# Substitutions in a minibinder against a Ruegeria HPt domain-containing protein

Target sequence, possibly one domain of the protein: MTQTPENIQIYERKLQILRQKFIEGLHTRILTLEQYAIEFRTGENNHEVLDAIRRECHKLAGVAASFGFPDIGSRASEIDTAITSGTMTRDGVSESLEDLMNEMEDLLDNAQTNS

Starting binder, 94 residues: MISEEEVREIAEALRELSPELGEAFEEAYEALKSSDGIERLKEREREAAEMSEGEGKAAMFVLRALALLVYGGLPPEEVFEEIREFVEELKEAQ

Modelled complex:
């Protein structure tokens, strides 16, 4: 691969496009987490729902920092760890998940105003 | 569902641009299919950060596109199109 200023500018622009694609994908992740949060609060078969929440948070924790959103990544990691360690109450999981979803929604709102 | 045929076609297109980039794409794709795929992604991102600026950014594009393809919550077709456009633009810049 060449190191020309033109090629580097292409790389940078394409990386920003991927960042915007990540932001656009957050809508789907919010809907998924919202559905799991509802299922978790109803109390039915919480083991599987809790693991689904953990898996989504794990994936989000792994990639959000790479796309320039470390706060979302850190919150997702906290939820993943708390579920794995069993250190969070049911109300604590629900509150942390609500906070995460609100942060993701704020990011989407800001992306529309900061284009 | 990710089409394995399209993955192979993308890898070949990347290889025509740079054999090393095509290989990096294939290796990262297989790594991301493992149970520790996110951890292996981060390891490869650290390696990309140690490369020269151009090599590192090209590798980072491949890694982040793969992360979106595998974990991203978007239709795979959107990600494949971005990779094809990446290849096309770099060929035209020659």

The site spanned two mostly helical stretches of the target. One ran from Met1 to Arg29, with Tyr11, Leu15, Leu18 and Phe22 set among the basic Arg13, Lys14 and Lys21. The other ran from His58 through Gly62 and Ser66 to Phe67. The starting binder's helix 3 met the second stretch, helix 5 followed the first, and helix 4 bridged both.

All structures and binding outcomes here were computed predictions, not experimental measurements. Each design was made from, and compared with, the running best, initially the starting binder.

## Design 1

Leucine 21 to proline and leucine 68 to alanine — predicted effect: strongly unfavorable for binding. Binder Leu68 had rested against target Leu18, Phe22 and Phe67, whereas alanine only grazed Val63. Binder Pro21 still met target Met1. An underfilled hydrophobic patch and a proline-strained helix were both plausible causes.

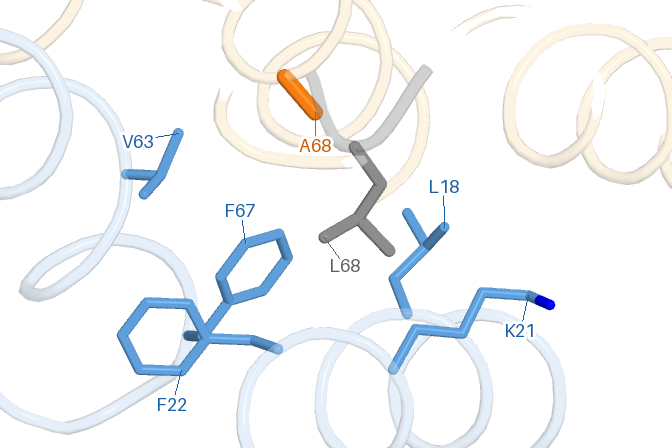
Leucine 68 to alanine, old side chain gray and new orange, with target Leu18, Phe22, Val63 and Phe67 in blue. These views use one predicted model apiece and draw its polar contacts as dashes; the text goes by what most predictions agree on, which may be fewer bonds.

## Design 2

With glycine 72 to aspartate and glutamate 89 to valine, the binder was expected to bind about as strongly. Binder Val89 gave up salt bridges to target Arg13 and Lys14, kept Ile10 and reached Tyr11, so nonpolar contact may have offset the lost charge pairing. Binder Asp72 only brushed target Arg29. Neither substitution was kept.

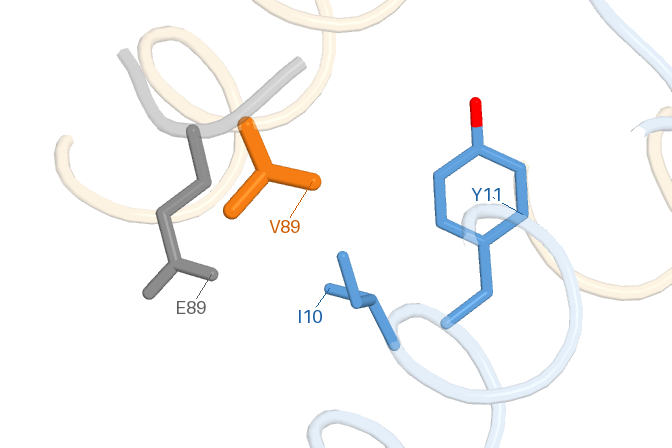
Glutamate 89 to valine by target Ile10 and Tyr11, with the old binder overlaid on the new pose.

## Design 3

Isoleucine 38 to methionine and phenylalanine 61 to asparagine were tried; modelled binding dropped. Binder Met38 retained target His58, Lys59 and Gly62, but the small, polar Asn61 lost the ring's contact with target Lys14 and Leu18, and the binder shifted. The missing ring seemed the likelier cause.

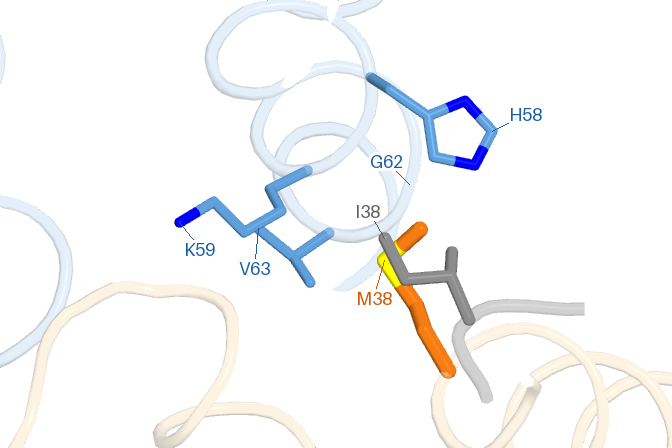
Isoleucine 38 to methionine beside target His58, Lys59 and Gly62.

## Design 4

Arginine 64 to tyrosine, alanine 65 to methionine and leucine 68 to valine — predicted effect: strongly unfavorable. The binder's shorter Val68 kept target Phe67 but lost Leu18 and Phe22, and binder Met65 scarcely reached target Leu18. Binder Tyr64 preserved the hydrogen bond to the target's Ser66 backbone, which suggested a packing problem.

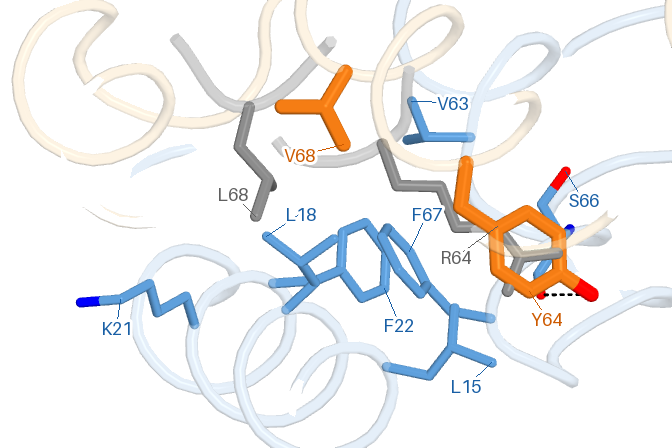
Arginine 64 to tyrosine and leucine 68 to valine near target Leu18, Phe22, Ser66 and Phe67.

## Design 5

Given alanine 58 to lysine, leucine 68 to tyrosine and leucine 90 to phenylalanine, the binder was predicted to bind less strongly. Binder Tyr68 kept leucine's partners and added hydrogen bonds to the backbone of target Leu18 and Phe22. The binder's Lys58 and Phe90 lost target Met1 and Ile10, respectively. These mixed changes singled out no cause.

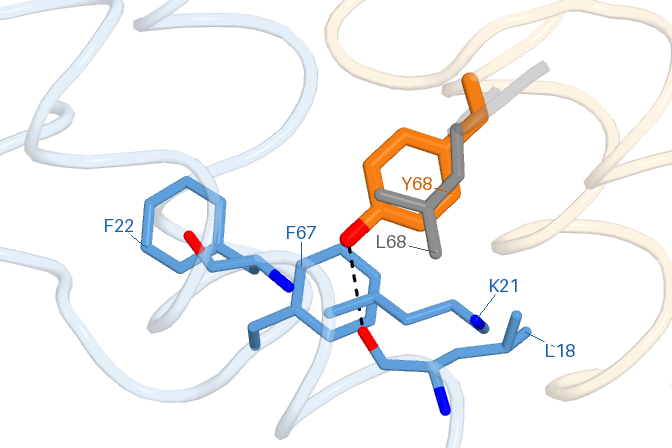
Leucine 68 to tyrosine among target Leu18, Phe22 and Phe67.

## Design 6

Isoleucine 38 to glycine, glycine 54 to valine and methionine 60 to isoleucine were tried; computed binding fell sharply. The binder's Gly38 and Ile60 hardly met their target neighbours, Gly62 and Leu15. Binder Val54 lay against target Gln3 and Tyr11 but lost a backbone hydrogen bond to Gln3. Any of these losses could have contributed.

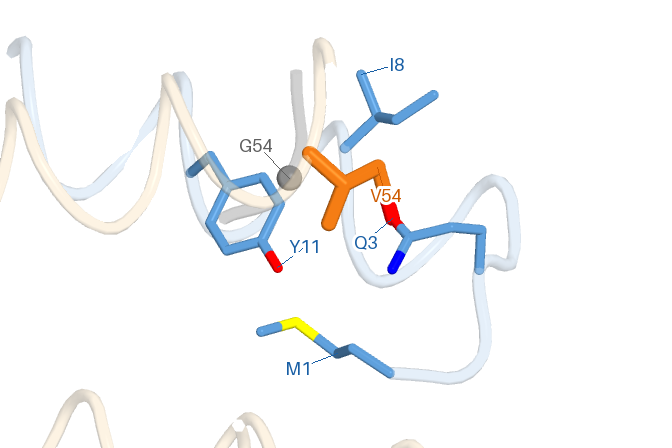
Glycine 54 to valine near target Gln3, Ile8 and Tyr11.

## Design 7

Glycine 54 to threonine and arginine 64 to serine — predicted effect: unfavorable. Binder Ser64 maintained the links to target Ser66 and Phe67. Binder Thr54 gained packing, but both it and binder Ser52 lost hydrogen bonds to target Gln3. Like valine, branched threonine may have restricted a loop shape that glycine allowed.

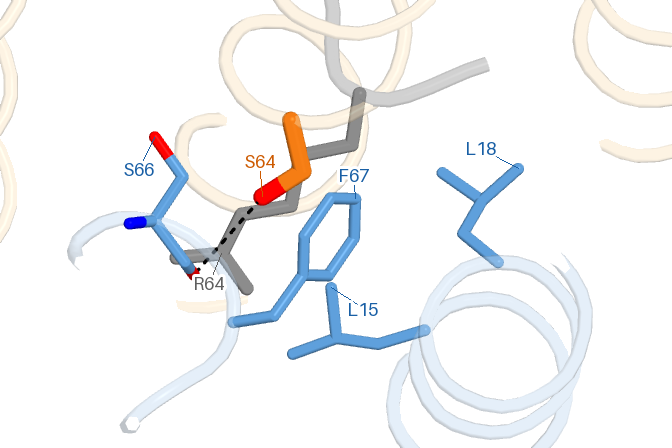
Arginine 64 to serine beside target Ser66 and Phe67.

## Design 8

With glutamate 53 to methionine and glutamate 82 to glycine, the binder was expected to bind far less strongly. Binder Met53 stayed against target Ile8 and removed a like charge near target Glu12. Binder Gly82, however, lost target Ile17 and Lys21. That loss, along with glycine's tendency to destabilize helices, probably outweighed any electrostatic relief.

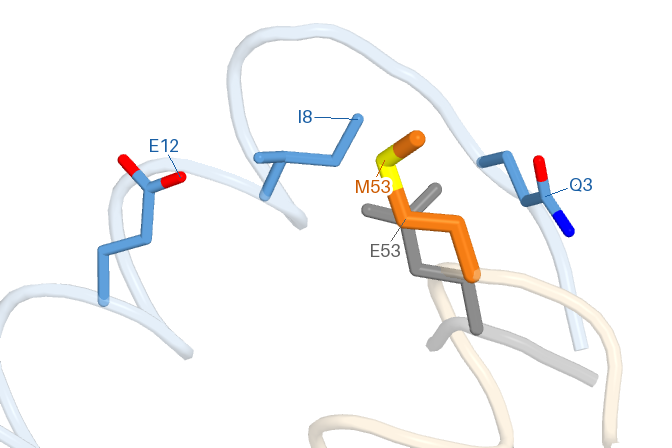
Glutamate 53 to methionine near target Gln3, Ile8 and Glu12.

## Design 9

Phenylalanine 86 to tryptophan and leucine 90 to asparagine were tried; predicted binding declined. Binder Trp86 still lay against target Tyr11 and Lys14. Binder Asn90 hydrogen-bonded to target Tyr11 but left Asn7 and Ile10, and the binder's loop lost its bonds to target Gln3. The effects of added bulk and added polarity could not be separated.

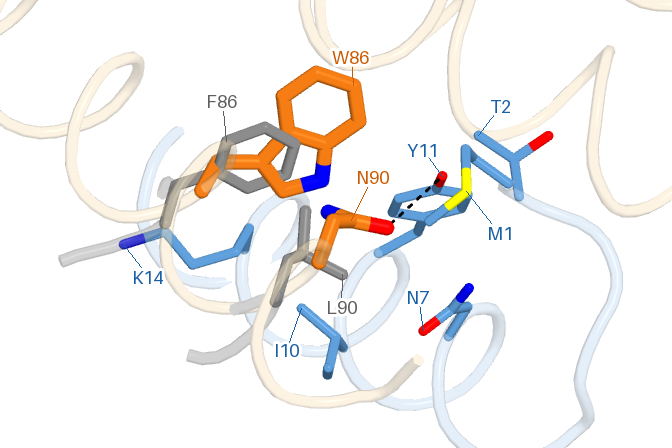
Phenylalanine 86 to tryptophan and leucine 90 to asparagine by target Asn7, Ile10, Tyr11 and Lys14.

## Design 10

Isoleucine 38 to asparagine and arginine 64 to valine — predicted effect: strongly unfavorable. Binder Asn38 exchanged packing across target His58, Lys59 and Gly62 for a hydrogen bond to the His58 backbone. Binder Val64 touched target Leu18 and Phe67, but its side chain had no donor for target Ser66. Both changes plausibly loosened the hold on the second stretch.

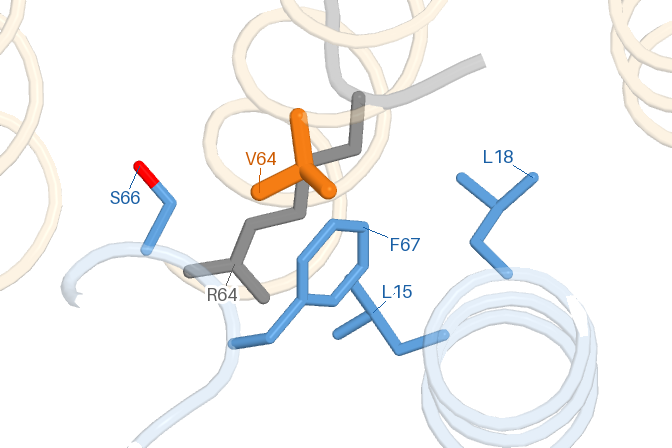
Arginine 64 to valine near target Leu18, Ser66 and Phe67.

## Design 11

Given leucine 21 to valine, lysine 42 to phenylalanine and leucine 68 to aspartate, the binder was predicted to bind far more weakly. It could not be placed reliably on the target, so the new contacts were unknown. Burying a charge among target Leu18, Phe22 and Phe67 would likely have been costly, although the other substitutions could also have mattered.

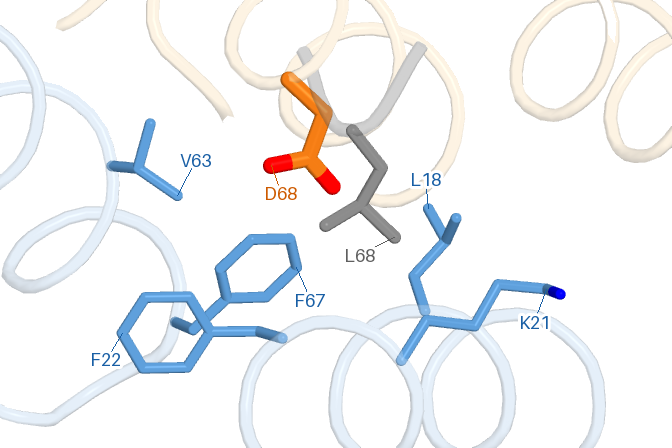
Leucine 68 to aspartate with target Leu18, Phe22 and Phe67.

## Design 12

Glutamate 55 to methionine, arginine 64 to glutamate and glutamate 78 to aspartate were tried; modelled binding dropped steeply. Binder Glu64 lost the bond to target Ser66, consistent with a carboxylate's inability to donate to a backbone carbonyl. The binder's shorter Asp78 lost the salt bridge to target Lys21, while binder Met55 remained peripheral.

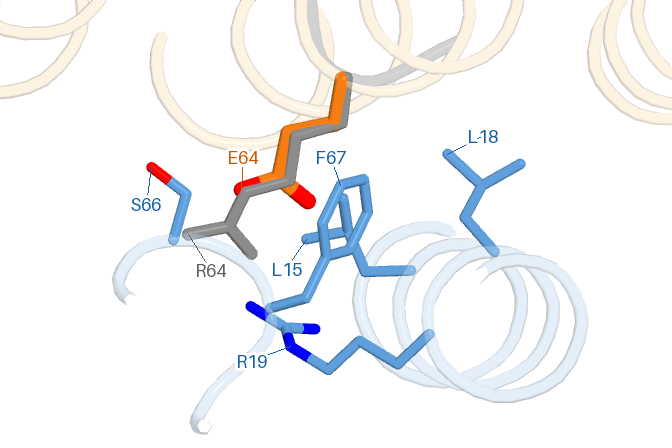
Arginine 64 to glutamate near target Leu15, Ser66 and Phe67.

## Design 13

Leucine 21 to glutamate and leucine 74 to phenylalanine — predicted effect: roughly neutral. Binder Glu21 let go of target Met1, and binder Phe74 kept target Lys21 but lost Gly25. These outlying contacts appeared to matter little. The starting binder remained the running best.

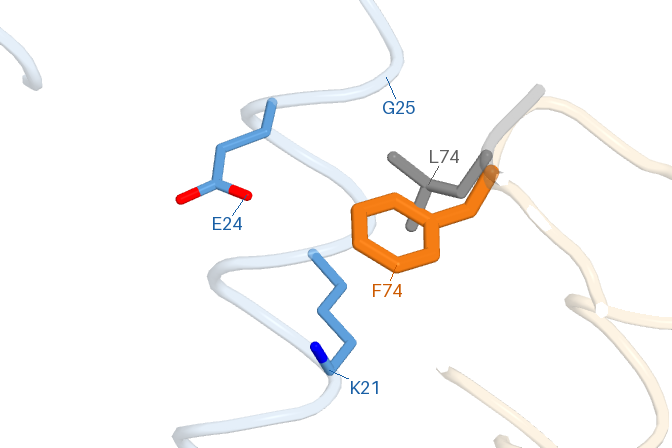
Leucine 74 to phenylalanine beside target Lys21, Glu24 and Gly25.

## Design 14

With glutamate 45 to arginine and arginine 64 to glutamine, the binder was expected to bind more strongly. Binder Glu45 had hydrogen-bonded to target Ser66; arginine bonded to that residue's backbone and reached target Gly68. Binder Gln64 kept its own bond to the same backbone and its contact with target Phe67. Nearby, binder Ile38, Leu41 and Lys42 gained target Ala61, Gly62 and Ala65, respectively.

A closer fit of helix 3 may have explained the gain, though neither substitution was tested alone. Both were carried forward in the new running best.

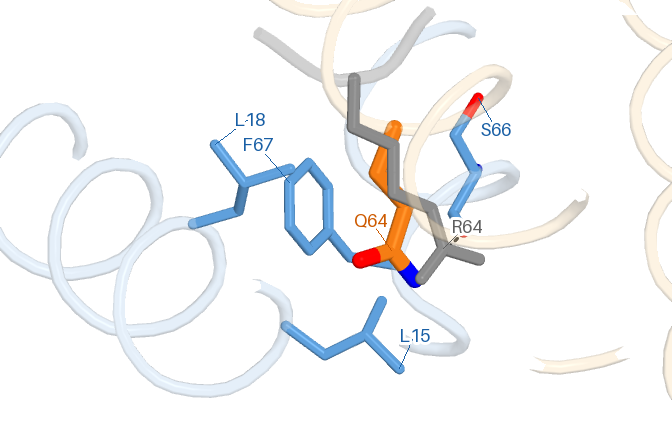
Arginine 64 to glutamine beside target Ser66 and Phe67.

## Design 15

Glutamate 53 to arginine, leucine 68 to methionine and leucine 74 to histidine were tried; computed binding held about steady. Binder Arg53 replaced a like-charge pairing with a salt bridge to target Glu12. Binder Met68 kept target Phe67 and traded Phe22 for Leu18, while binder His74 bonded to the target's Lys21 backbone. The added polar contacts brought no evident benefit, and nothing was kept.

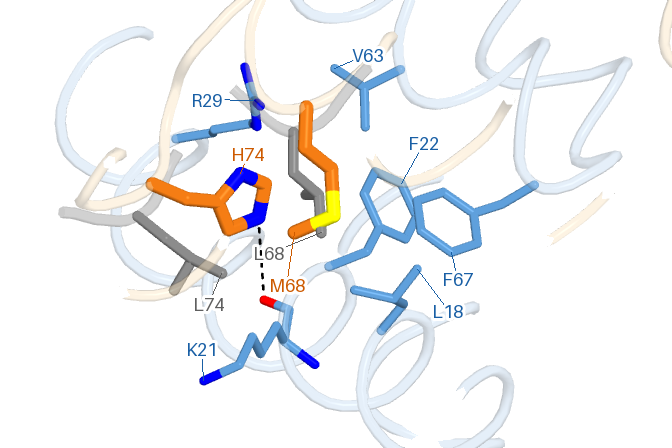
Leucine 68 to methionine and leucine 74 to histidine by target Leu18, Lys21, Phe22 and Phe67.

## Design 16

Alanine 65 to serine and tyrosine 71 to tryptophan — predicted effect: roughly neutral. Binder Ser65, like alanine, only skimmed target Leu18. Binder Trp71 extended its packing from target Lys59 and Gly62 to Val63 but lost a backbone hydrogen bond to target Arg29, perhaps an even exchange. The running best was unchanged.

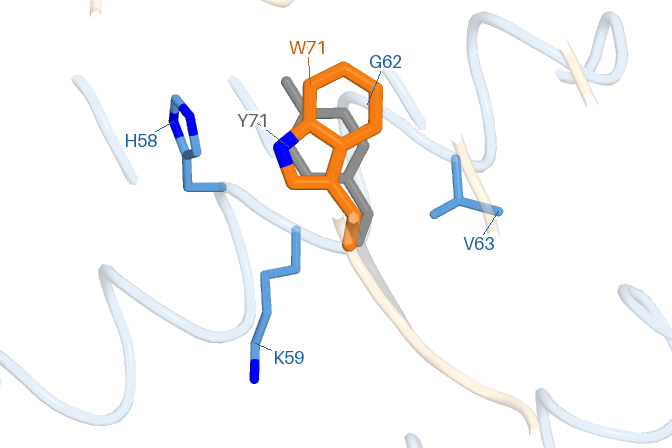
Tyrosine 71 to tryptophan near target Lys59, Gly62 and Val63.

## Design 17

Given alanine 58 to leucine and glutamine 64 to tyrosine, the binder was predicted to bind far less strongly. Binder Leu58 still met target Tyr11. Binder Tyr64 gained target Leu15 but lost the hydrogen bond to Ser66, and helix 3 shed contacts with target Ala61, Gly62 and Ala65. The bulkier side chains may have prevented close seating.

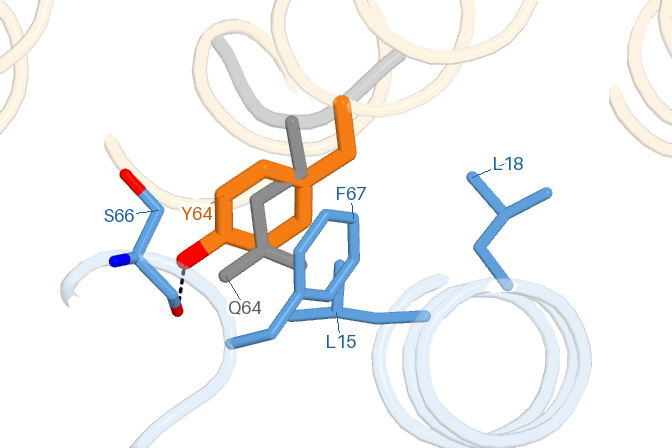
Glutamine 64 to tyrosine among target Leu15, Ser66 and Phe67.

## Design 18

Lysine 57 to glutamate, tyrosine 71 to tryptophan and leucine 90 to valine were tried; modelled binding rose. Binder Trp71 again reached target Val63, this time retaining the backbone bond to target Arg29. Binder Glu57 kept target Tyr11 and Leu15 but turned a salt bridge with Glu12 into a like-charge pairing, and binder Val90 retained only target Tyr11.

The contacts did not clearly explain the gain, especially as tryptophan had also appeared in a neutral design. A more negative binder may have suited the basic site. All three substitutions were kept.

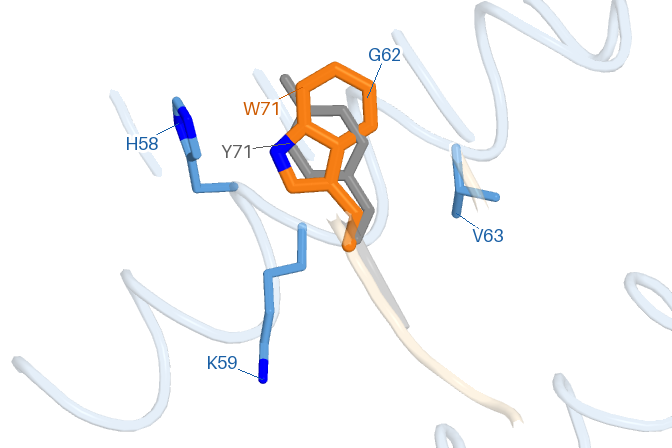
Tyrosine 71 to tryptophan with target His58, Lys59, Gly62 and Val63.

## The overall best design

Design 18 was the overall best, with predicted binding far better than the starting binder's. It combined glutamate 45 to arginine, lysine 57 to glutamate, arginine 64 to glutamine, tyrosine 71 to tryptophan and leucine 90 to valine, and its interface was modelled with confidence.

Final sequence: MISEEEVREIAEALRELSPELGEAFEEAYEALKSSDGIERLKERRREAAEMSEGEGEAAMFVLQALALLVWGGLPPEEVFEEIREFVEEVKEAQ

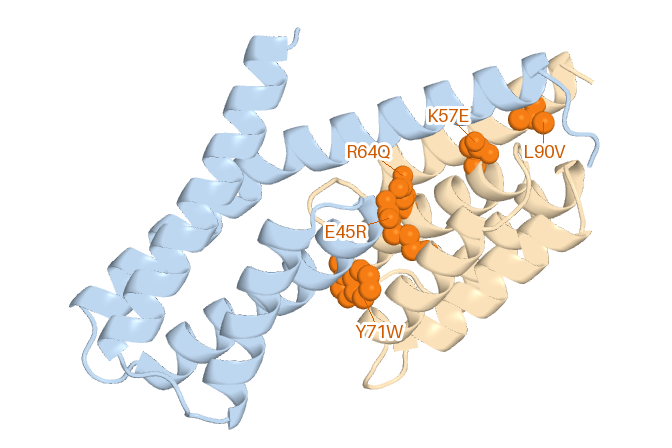
The final complex, target pale blue and binder pale orange, with side chains that differ from the start as orange spheres.

## What the predictions favored

Because substitutions always came in groups, preferences at single positions remained inferences. The predictions favored a hydrophobic centre: leucine or methionine at binder position 68 against target Phe67, with binder Met60 and Phe61 covering target Leu15 and Leu18. Binder Ile38 and a large aromatic residue at 71 covered the surface around target Gly62.

The backbone of target Ser66 was best served by long, flexible hydrogen-bond donors, the binder's Arg45 and Gln64 together. Binder glutamates at 78, 82 and 85 complemented target Lys14 and Lys21, whereas salt bridges from binder positions 53, 57 and 89 appeared optional.

Predicted binding suffered in designs with a small, charged or aromatic residue at binder position 68; tyrosine, valine, glutamate or serine at 64; branched residues replacing Gly54; larger ones replacing Ala58; or glycine at the helical positions 38 and 82. Extra hydrogen bonds or salt bridges alone did not reliably signal a better design.